The target is an MmcQ/YjbR family DNA-binding protein from Chitinophagaceae, and its partner is a designed minibinder of 93 residues.

Target sequence: MELEVLRNACLVLKGAQEEIKWEHDLAYTIGGKMFCVTSIEGPHSFSCKVPDERFEELTQVPGIEPAPYLARAKWVLVTPECNWKTSQKLDLARESYRLVGAKLTKKQKTELGLL

Starting binder sequence: SVEETLDIILNGEESGAELEYMVGGFLNRVVASIIKKNPGLEPLAMSFKKEMDALLSEYSIMAESKDPKVRRRGRELLAITYLLIVRFSRKYN

The predicted pose of the binder on its target:
Amino acid sequence: MELEVLRNACLVLKGAQEEIKWEHDLAYTIGGKMFCVTSIEGPHSFSCKVPDERFEELTQVPGIEPAPYLARAKWVLVTPECNWKTSQKLDLARESYRLVGAKLTKKQKTELGLL
Amino acid sequence: SVEETLDIILNGEESGAELEYMVGGFLNRVVASIIKKNPGLEPLAMSFKKEMDALLSEYSIMAESKDPKVRRRGRELLAITYLLIVRFSRKYN
């Protein structure tokens, strides 16, 4: 999946912003919290948060792995070896946005129009 | 810069998990660079990575503690871990 496809899918989400972290990583954020991270330079892999109850099944999918250093927080890494359709991969990023957005404060949610 | 990263670790609003990701990513890049430049150093670099990964795991958990004294101590230990990686990088990279 091309970086521009991921970028566009994340940035159309209400309140989502893009931010460069550690010179090499692109983070997509809602209310200042990351929900999707990828590399500027690397292959078109990305990491995102998944529901706790889905983590084990998702990490058994070929091309989906526990995200390095973020597995304890139930993040997965989706690699180019994952043979899912692009829409299915992007659905993981959209769900991450919802999960991360749900944990924002009531004030933040109101300011961002998230309910 | 080292100073900016220390400020983030000690004084920023990042969670322990976010700090683990930040410092762990740096560790991975340092280790990869050392091995690329000098493949004979792979055992040393991988042994160092194993040790640092263990510290990062422990200290990131502390940095998420509800006890503010434990949380602060976890962040201080993450900063020390980061400095160990900087020193290792300066020696072998």

The site on the target combines strand residues H24, D25, K33, M34 and V37 with loop residues W22, G32, P68, Y69, L70, R72 and A73. All structures and outcomes described here come from computational predictions of the interface, not from measurement. Each round mutates the parent sequence, meaning the best design up to that point.

## Round 1: E18L and G24Q

With E18L and G24Q, both in helix 2, the binder is predicted to bind the target far less readily. In the parent sequence, binder E18 only grazes target K33 and M34, and binder G24 lightly touches target Y69. The variant cannot be placed reliably on the target, so no new contacts explain the loss, and neither mutation can be singled out.

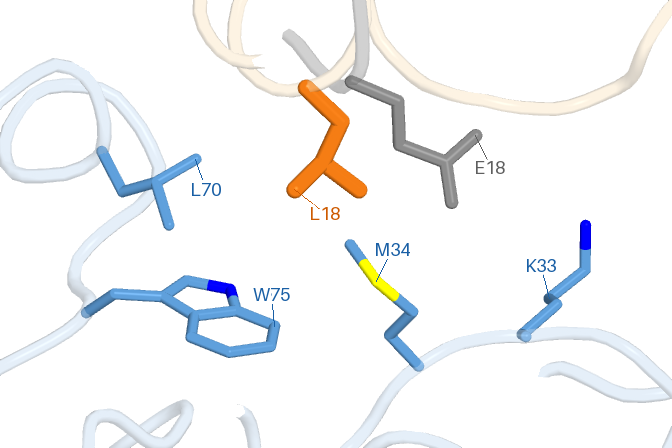
E18L is shown with the old side chain in gray, the new one in orange, and target K33, M34, L70 and W75 in blue. Here and below, any dashes link polar atoms that lie close in one sampled model; the description keeps to bonds found in a majority of the models.

## Round 2: D53P

D53P, in helix 3, gives a binder expected to be looser than the parent sequence. The original aspartate hydrogen-bonds to target Y69 and rests against it, whereas the variant has no dependable binding pose. Proline cannot form that side-chain bond and tends to distort helices, and either effect may contribute.

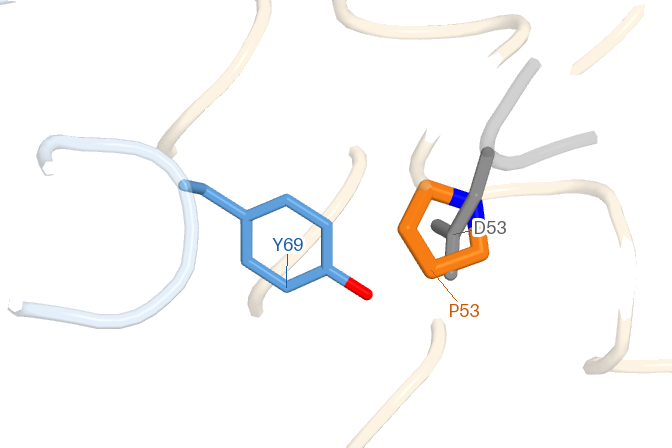
D53P is shown with target Y69.

## Round 3: E18H and D53L

The modelled interaction of the E18H and D53L variant loses much of the strength of the parent sequence. Histidine replaces the helix 2 glutamate near target K33 and M34, while leucine removes the helix 3 carboxylate that bonds to target Y69. Losing that bond is a plausible cost, but the variant's pose is uncertain and the two effects cannot be separated.

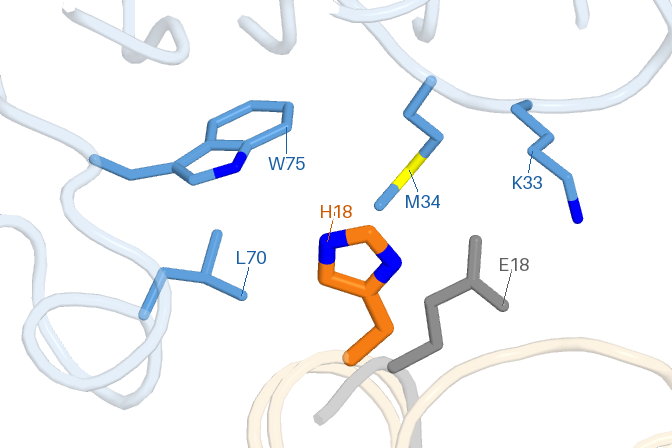
E18H is shown with target K33, M34, L70 and W75.

## Round 4: E18D

The predicted affinity of the E18D variant comes out about even with the parent sequence. The shorter acid brushes target W22 and M34 instead of K33 and M34, and binder E4 comes near the like-charged target E23. Exchanging one loosely engaged acid for another appears to matter little in this background, and the starting sequence remains the parent.

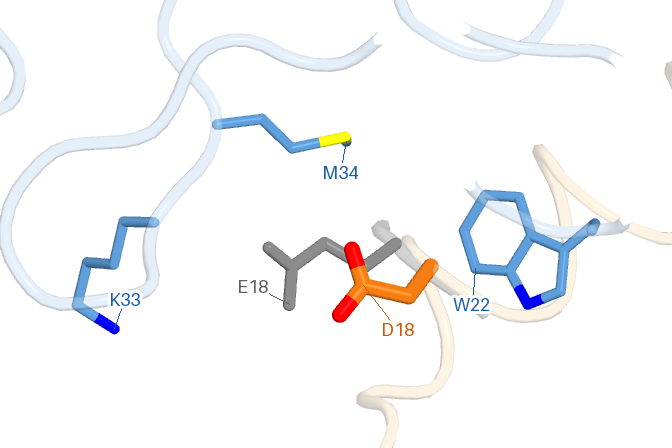
E18D is shown with target W22, K33 and M34.

## Round 5: N28D

With N28D in helix 2, the binder is predicted to bind far more readily, and the mutation is carried forward. Both asparagine and aspartate hydrogen-bond to target Y69 and lie against it, so the contacts alone do not explain the gain. One reasonable inference is that a charged carboxylate accepts a stronger hydrogen bond from the tyrosine hydroxyl than a neutral amide does. The gain comes even though binder E4 again approaches target E23.

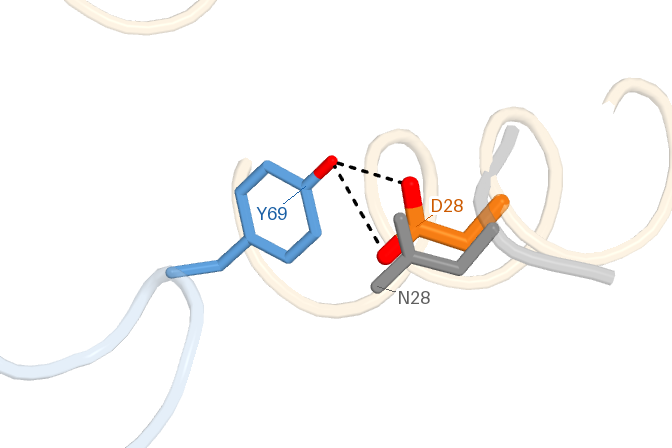
N28D is shown with target Y69.

## Round 6: D28F and S60Q

D28F and S60Q together give a binder expected to be much looser than the parent sequence. Phenylalanine gives up the aspartate's bond and packing with target Y69 and finds no lasting partner. In helix 3, glutamine only skims target R72, to which serine formed a hydrogen bond. The salt bridge from binder E20 to that arginine also disappears. Losses at both loop residues probably outweigh any relief as binder E4 parts from target E23.

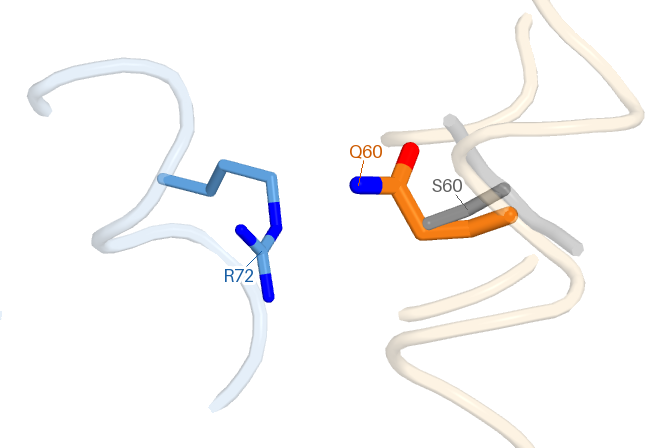
S60Q is shown with target R72.

## Round 7: E18I and R29V

The computed interaction of the E18I and R29V variant is far weaker than that of the parent sequence. In the N28D background, binder E18 forms a salt bridge with target K33, which isoleucine trades for packing against target M34. Further along helix 2, valine fails to keep the arginine's contact with target H24. Either loss could account for the result, and removal of the like-charge pairing between binder E4 and target E23 does not offset it.

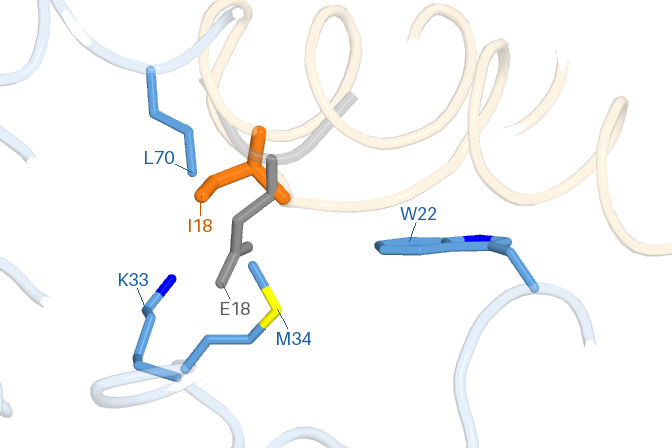
E18I is shown with target W22, K33, M34 and L70.

## Round 8: S15D and S57A

The predicted affinity of the S15D and S57A variant comes out ahead, and both mutations join N28D in the parent sequence. Binder S15, in a loop, scarcely reaches target K33, whereas aspartate forms a salt bridge with it. In helix 3, alanine lightly touches target R72 where serine had no stable contact. Binder E4 also leaves the vicinity of target E23. The new charge pair is an appealing explanation, although this round alone cannot divide the credit.

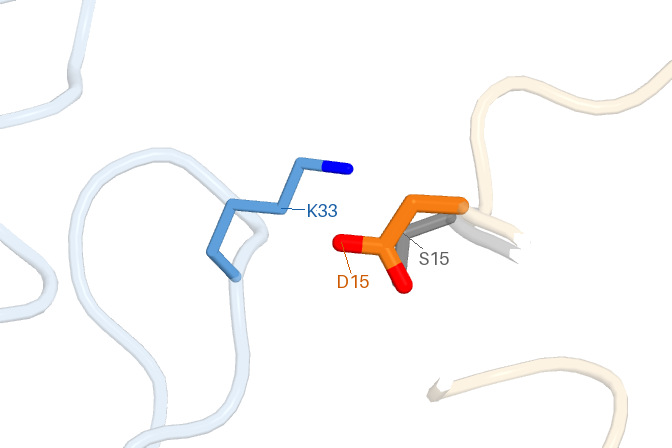
S15D is shown with target K33.

## Round 9: E18Q and L56P

Carrying E18Q and L56P, the binder is predicted to bind far less readily. In the parent sequence, binder E18 now pairs with target K33, hydrogen-bonds to the backbone of target M34 and packs against that residue. Glutamine keeps only glancing contacts with target G32, K33 and M34.

Proline loses the leucine's slight contact with target Y69, which also loses its hydrogen bond with binder K49 and its packing with binder D53. This suggests a disturbed helix 3, so both mutations may contribute.

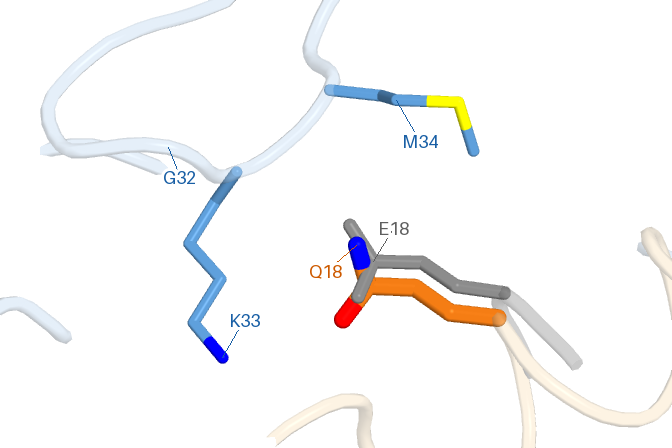
E18Q is shown with target G32, K33 and M34.

## Round 10: E18Q

E18Q alone gives a binder expected to be much looser than the parent sequence. The glutamate's salt bridge, backbone hydrogen bond and packing give way to faint contacts with target W22, K33 and M34, and binder Y21 stops packing against target M34. Since glutamine is nearly the same size as glutamate, the negative charge is probably what holds this arrangement together. A large loss does not require the proline of the previous round.

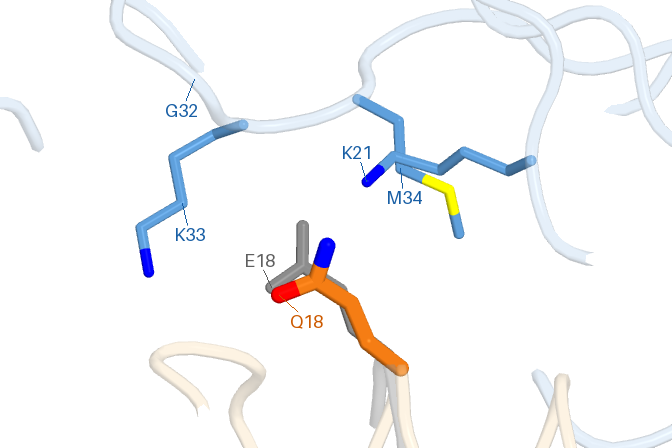
E18Q is shown with target K21, G32, K33 and M34.

## Round 11: A57S

The modelled interaction of the A57S variant keeps about the strength of the parent sequence. Alanine and serine both make only marginal contact with target R72, so either small residue seems to suit this helix 3 position. Because this reversal leaves S15D in place, it points to that aspartate as the main source of the gain in round 8. The parent sequence retains A57.

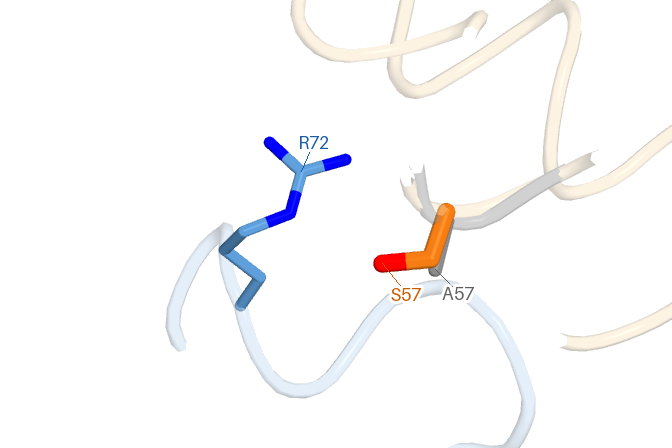
A57S is shown with target R72.

## Round 12: E20I

The predicted affinity of the E20I variant falls far behind that of the parent sequence. Binder E20, in helix 2, lies against target Y69 and forms a salt bridge with target R72, and isoleucine preserves only the packing. Binder E18 also loses its bridge to target K33, while binder L56 replaces D53 in packing against the tyrosine. Nonpolar contact appears to be a poor substitute for the lost charge pairs.

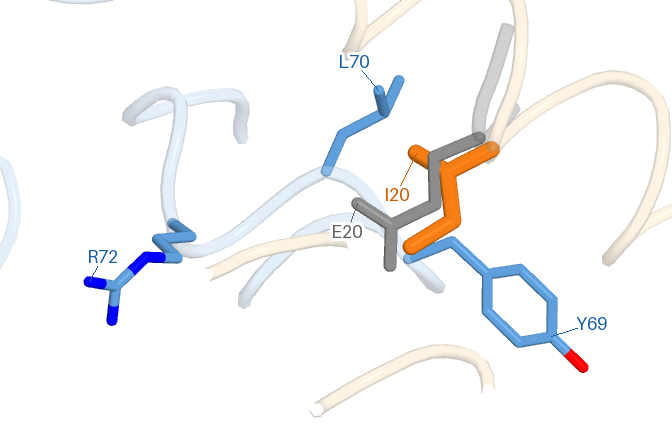
E20I is shown with target Y69, L70 and R72.

## Round 13: E14R and I61R

With E14R and I61R, the binder is predicted to bind far less readily. The loop glutamate, which just touches target K33, becomes an arginine near the like-charged target K21. In helix 3, the second arginine only grazes target R72, against which isoleucine packed.

Binder E18 switches its salt bridge from target K33 to K21 and loses its bond to the target M34 backbone, and binder Y21 loses its packing on that methionine. Added positive charge probably unsettles a site already bearing lysines and an arginine, though the share of each mutation is unknown.

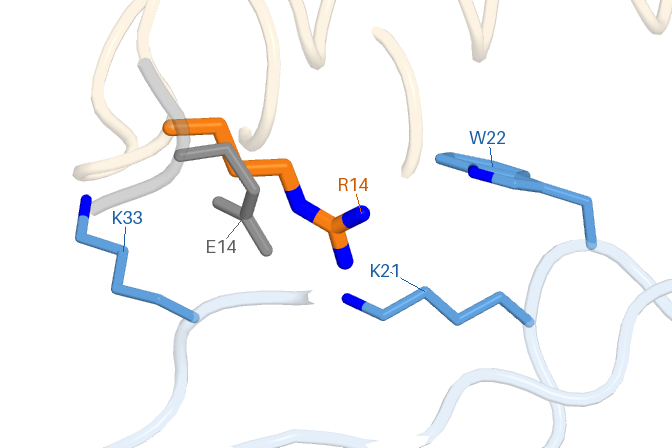
E14R is shown with target K21, W22 and K33.

## Round 14: E18M and D53W

E18M and D53W give a binder expected to be much looser than the parent sequence. Methionine nestles against target W22, M34 and L70 but lacks the glutamate's salt bridge and backbone hydrogen bond. Tryptophan, like the aspartate it replaces, bonds to and packs against target Y69.

That tyrosine loses its hydrogen bond with binder K49 and gains one with the backbone of binder G24, while binder E14 gains a salt bridge with target K21. The new contacts apparently do not repay the losses. This fits a need for charge at binder position 18, although the bulky tryptophan may carry its own cost.

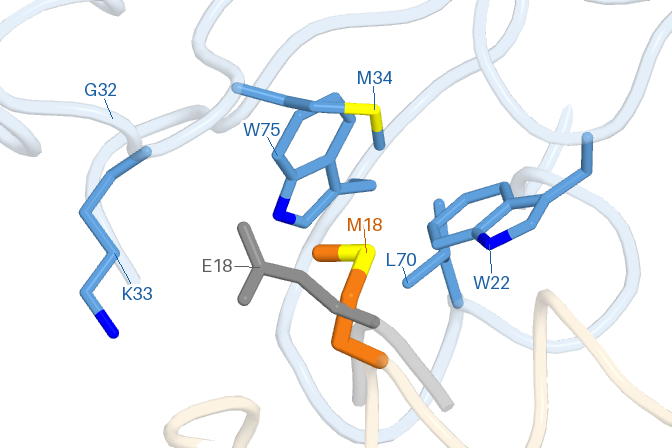
E18M is shown with target W22, G32, K33, M34, L70 and W75.

## Round 15: E20Q

The computed interaction of the E20Q variant loses strength against the parent sequence. Glutamine still rests on target Y69, but the salt bridge with target R72 becomes a hydrogen bond. The backbone of binder G24 gains a bond to the tyrosine, and binder E18 loses its bond to the target M34 backbone. The penalty is smaller than for isoleucine, suggesting that the arginine prefers an acid but is partly satisfied by a neutral polar partner.

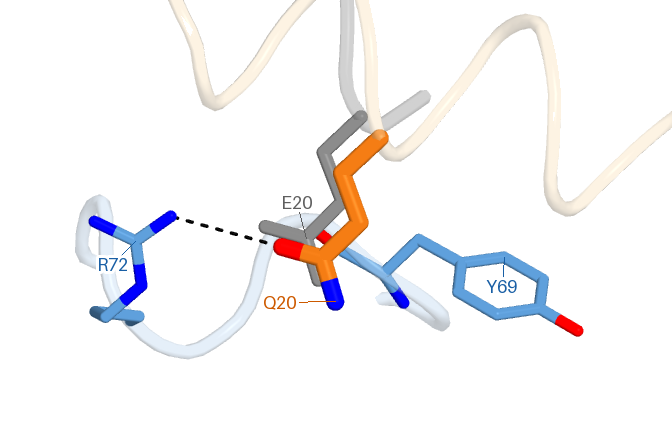
E20Q is shown with target Y69 and R72.

## Round 16: I61K

The predicted affinity of the I61K variant comes out about even, and the parent sequence is kept. Isoleucine packs against target R72 while lysine hardly meets it, so this packing seems dispensable. Tolerance of a positive charge here hints that E14R caused more of the loss in round 13, although lysine and arginine need not behave alike.

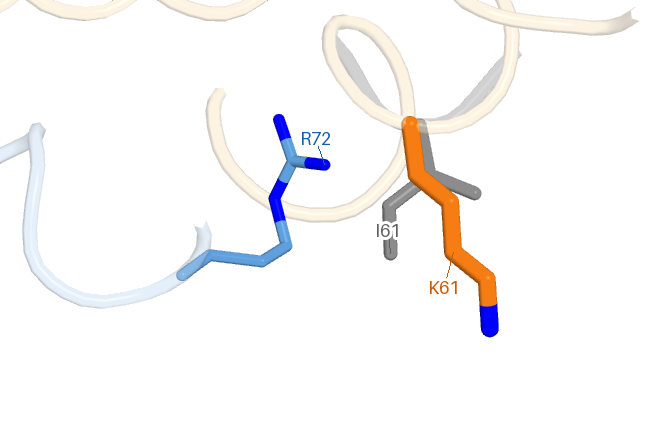
I61K is shown with target R72.

## The final design

The best design of the series is that of round 8, carrying S15D, N28D and S57A. It is predicted to bind far better than the starting sequence, and its interface is modelled with confidence.

Final binder sequence: SVEETLDIILNGEEDGAELEYMVGGFLDRVVASIIKKNPGLEPLAMSFKKEMDALLAEYSIMAESKDPKVRRRGRELLAITYLLIVRFSRKYN

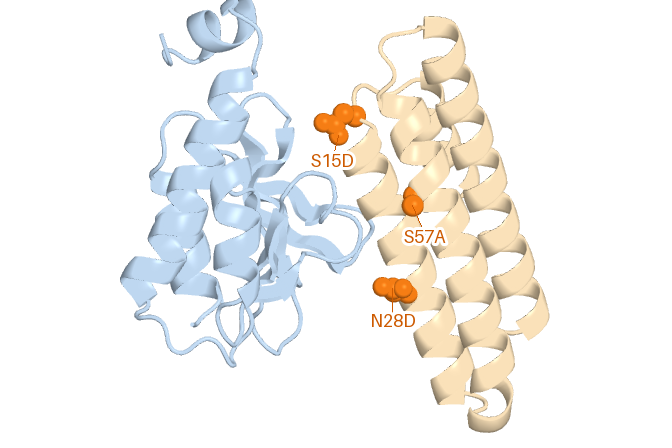
The whole final complex is shown with the target in pale blue, the binder in pale orange, and the side chains that differ from the start as orange spheres.

## What the target wants

The predictions favor acidic side chains around three target residues: K33, Y69 and R72. Target K33 pairs with binder D15 and E18 and bonds to the backbone of binder E13, while binder E18 also engages the target M34 backbone. Target Y69 is best served by aspartate at binder position 28, alongside hydrogen bonds with binder K49 and D53. Target R72 favors glutamate at binder position 20 and also bonds to binder S60.

Packing completes the modelled interface. Binder Y21 lies against target W22, D25, M34, V37 and L70 and hydrogen-bonds to the aspartate, and binder M22 rests on target W22. Binder R29 lies against target H24 and bonds to the target W22 backbone. None of these three is varied alone, so their importance is inferred from structure.

Binder position 57 accepts alanine or serine, and position 61 accepts isoleucine or lysine. The predictions argue against neutralizing binder E18 or E20, trading their salt bridges for hydrophobic contact, or placing proline in the binding stretch of helix 3. With less certainty, because the evidence comes from paired mutations, they also disfavor a bulky aromatic at binder position 28 and a positive charge at binder position 14, near the target's lysines.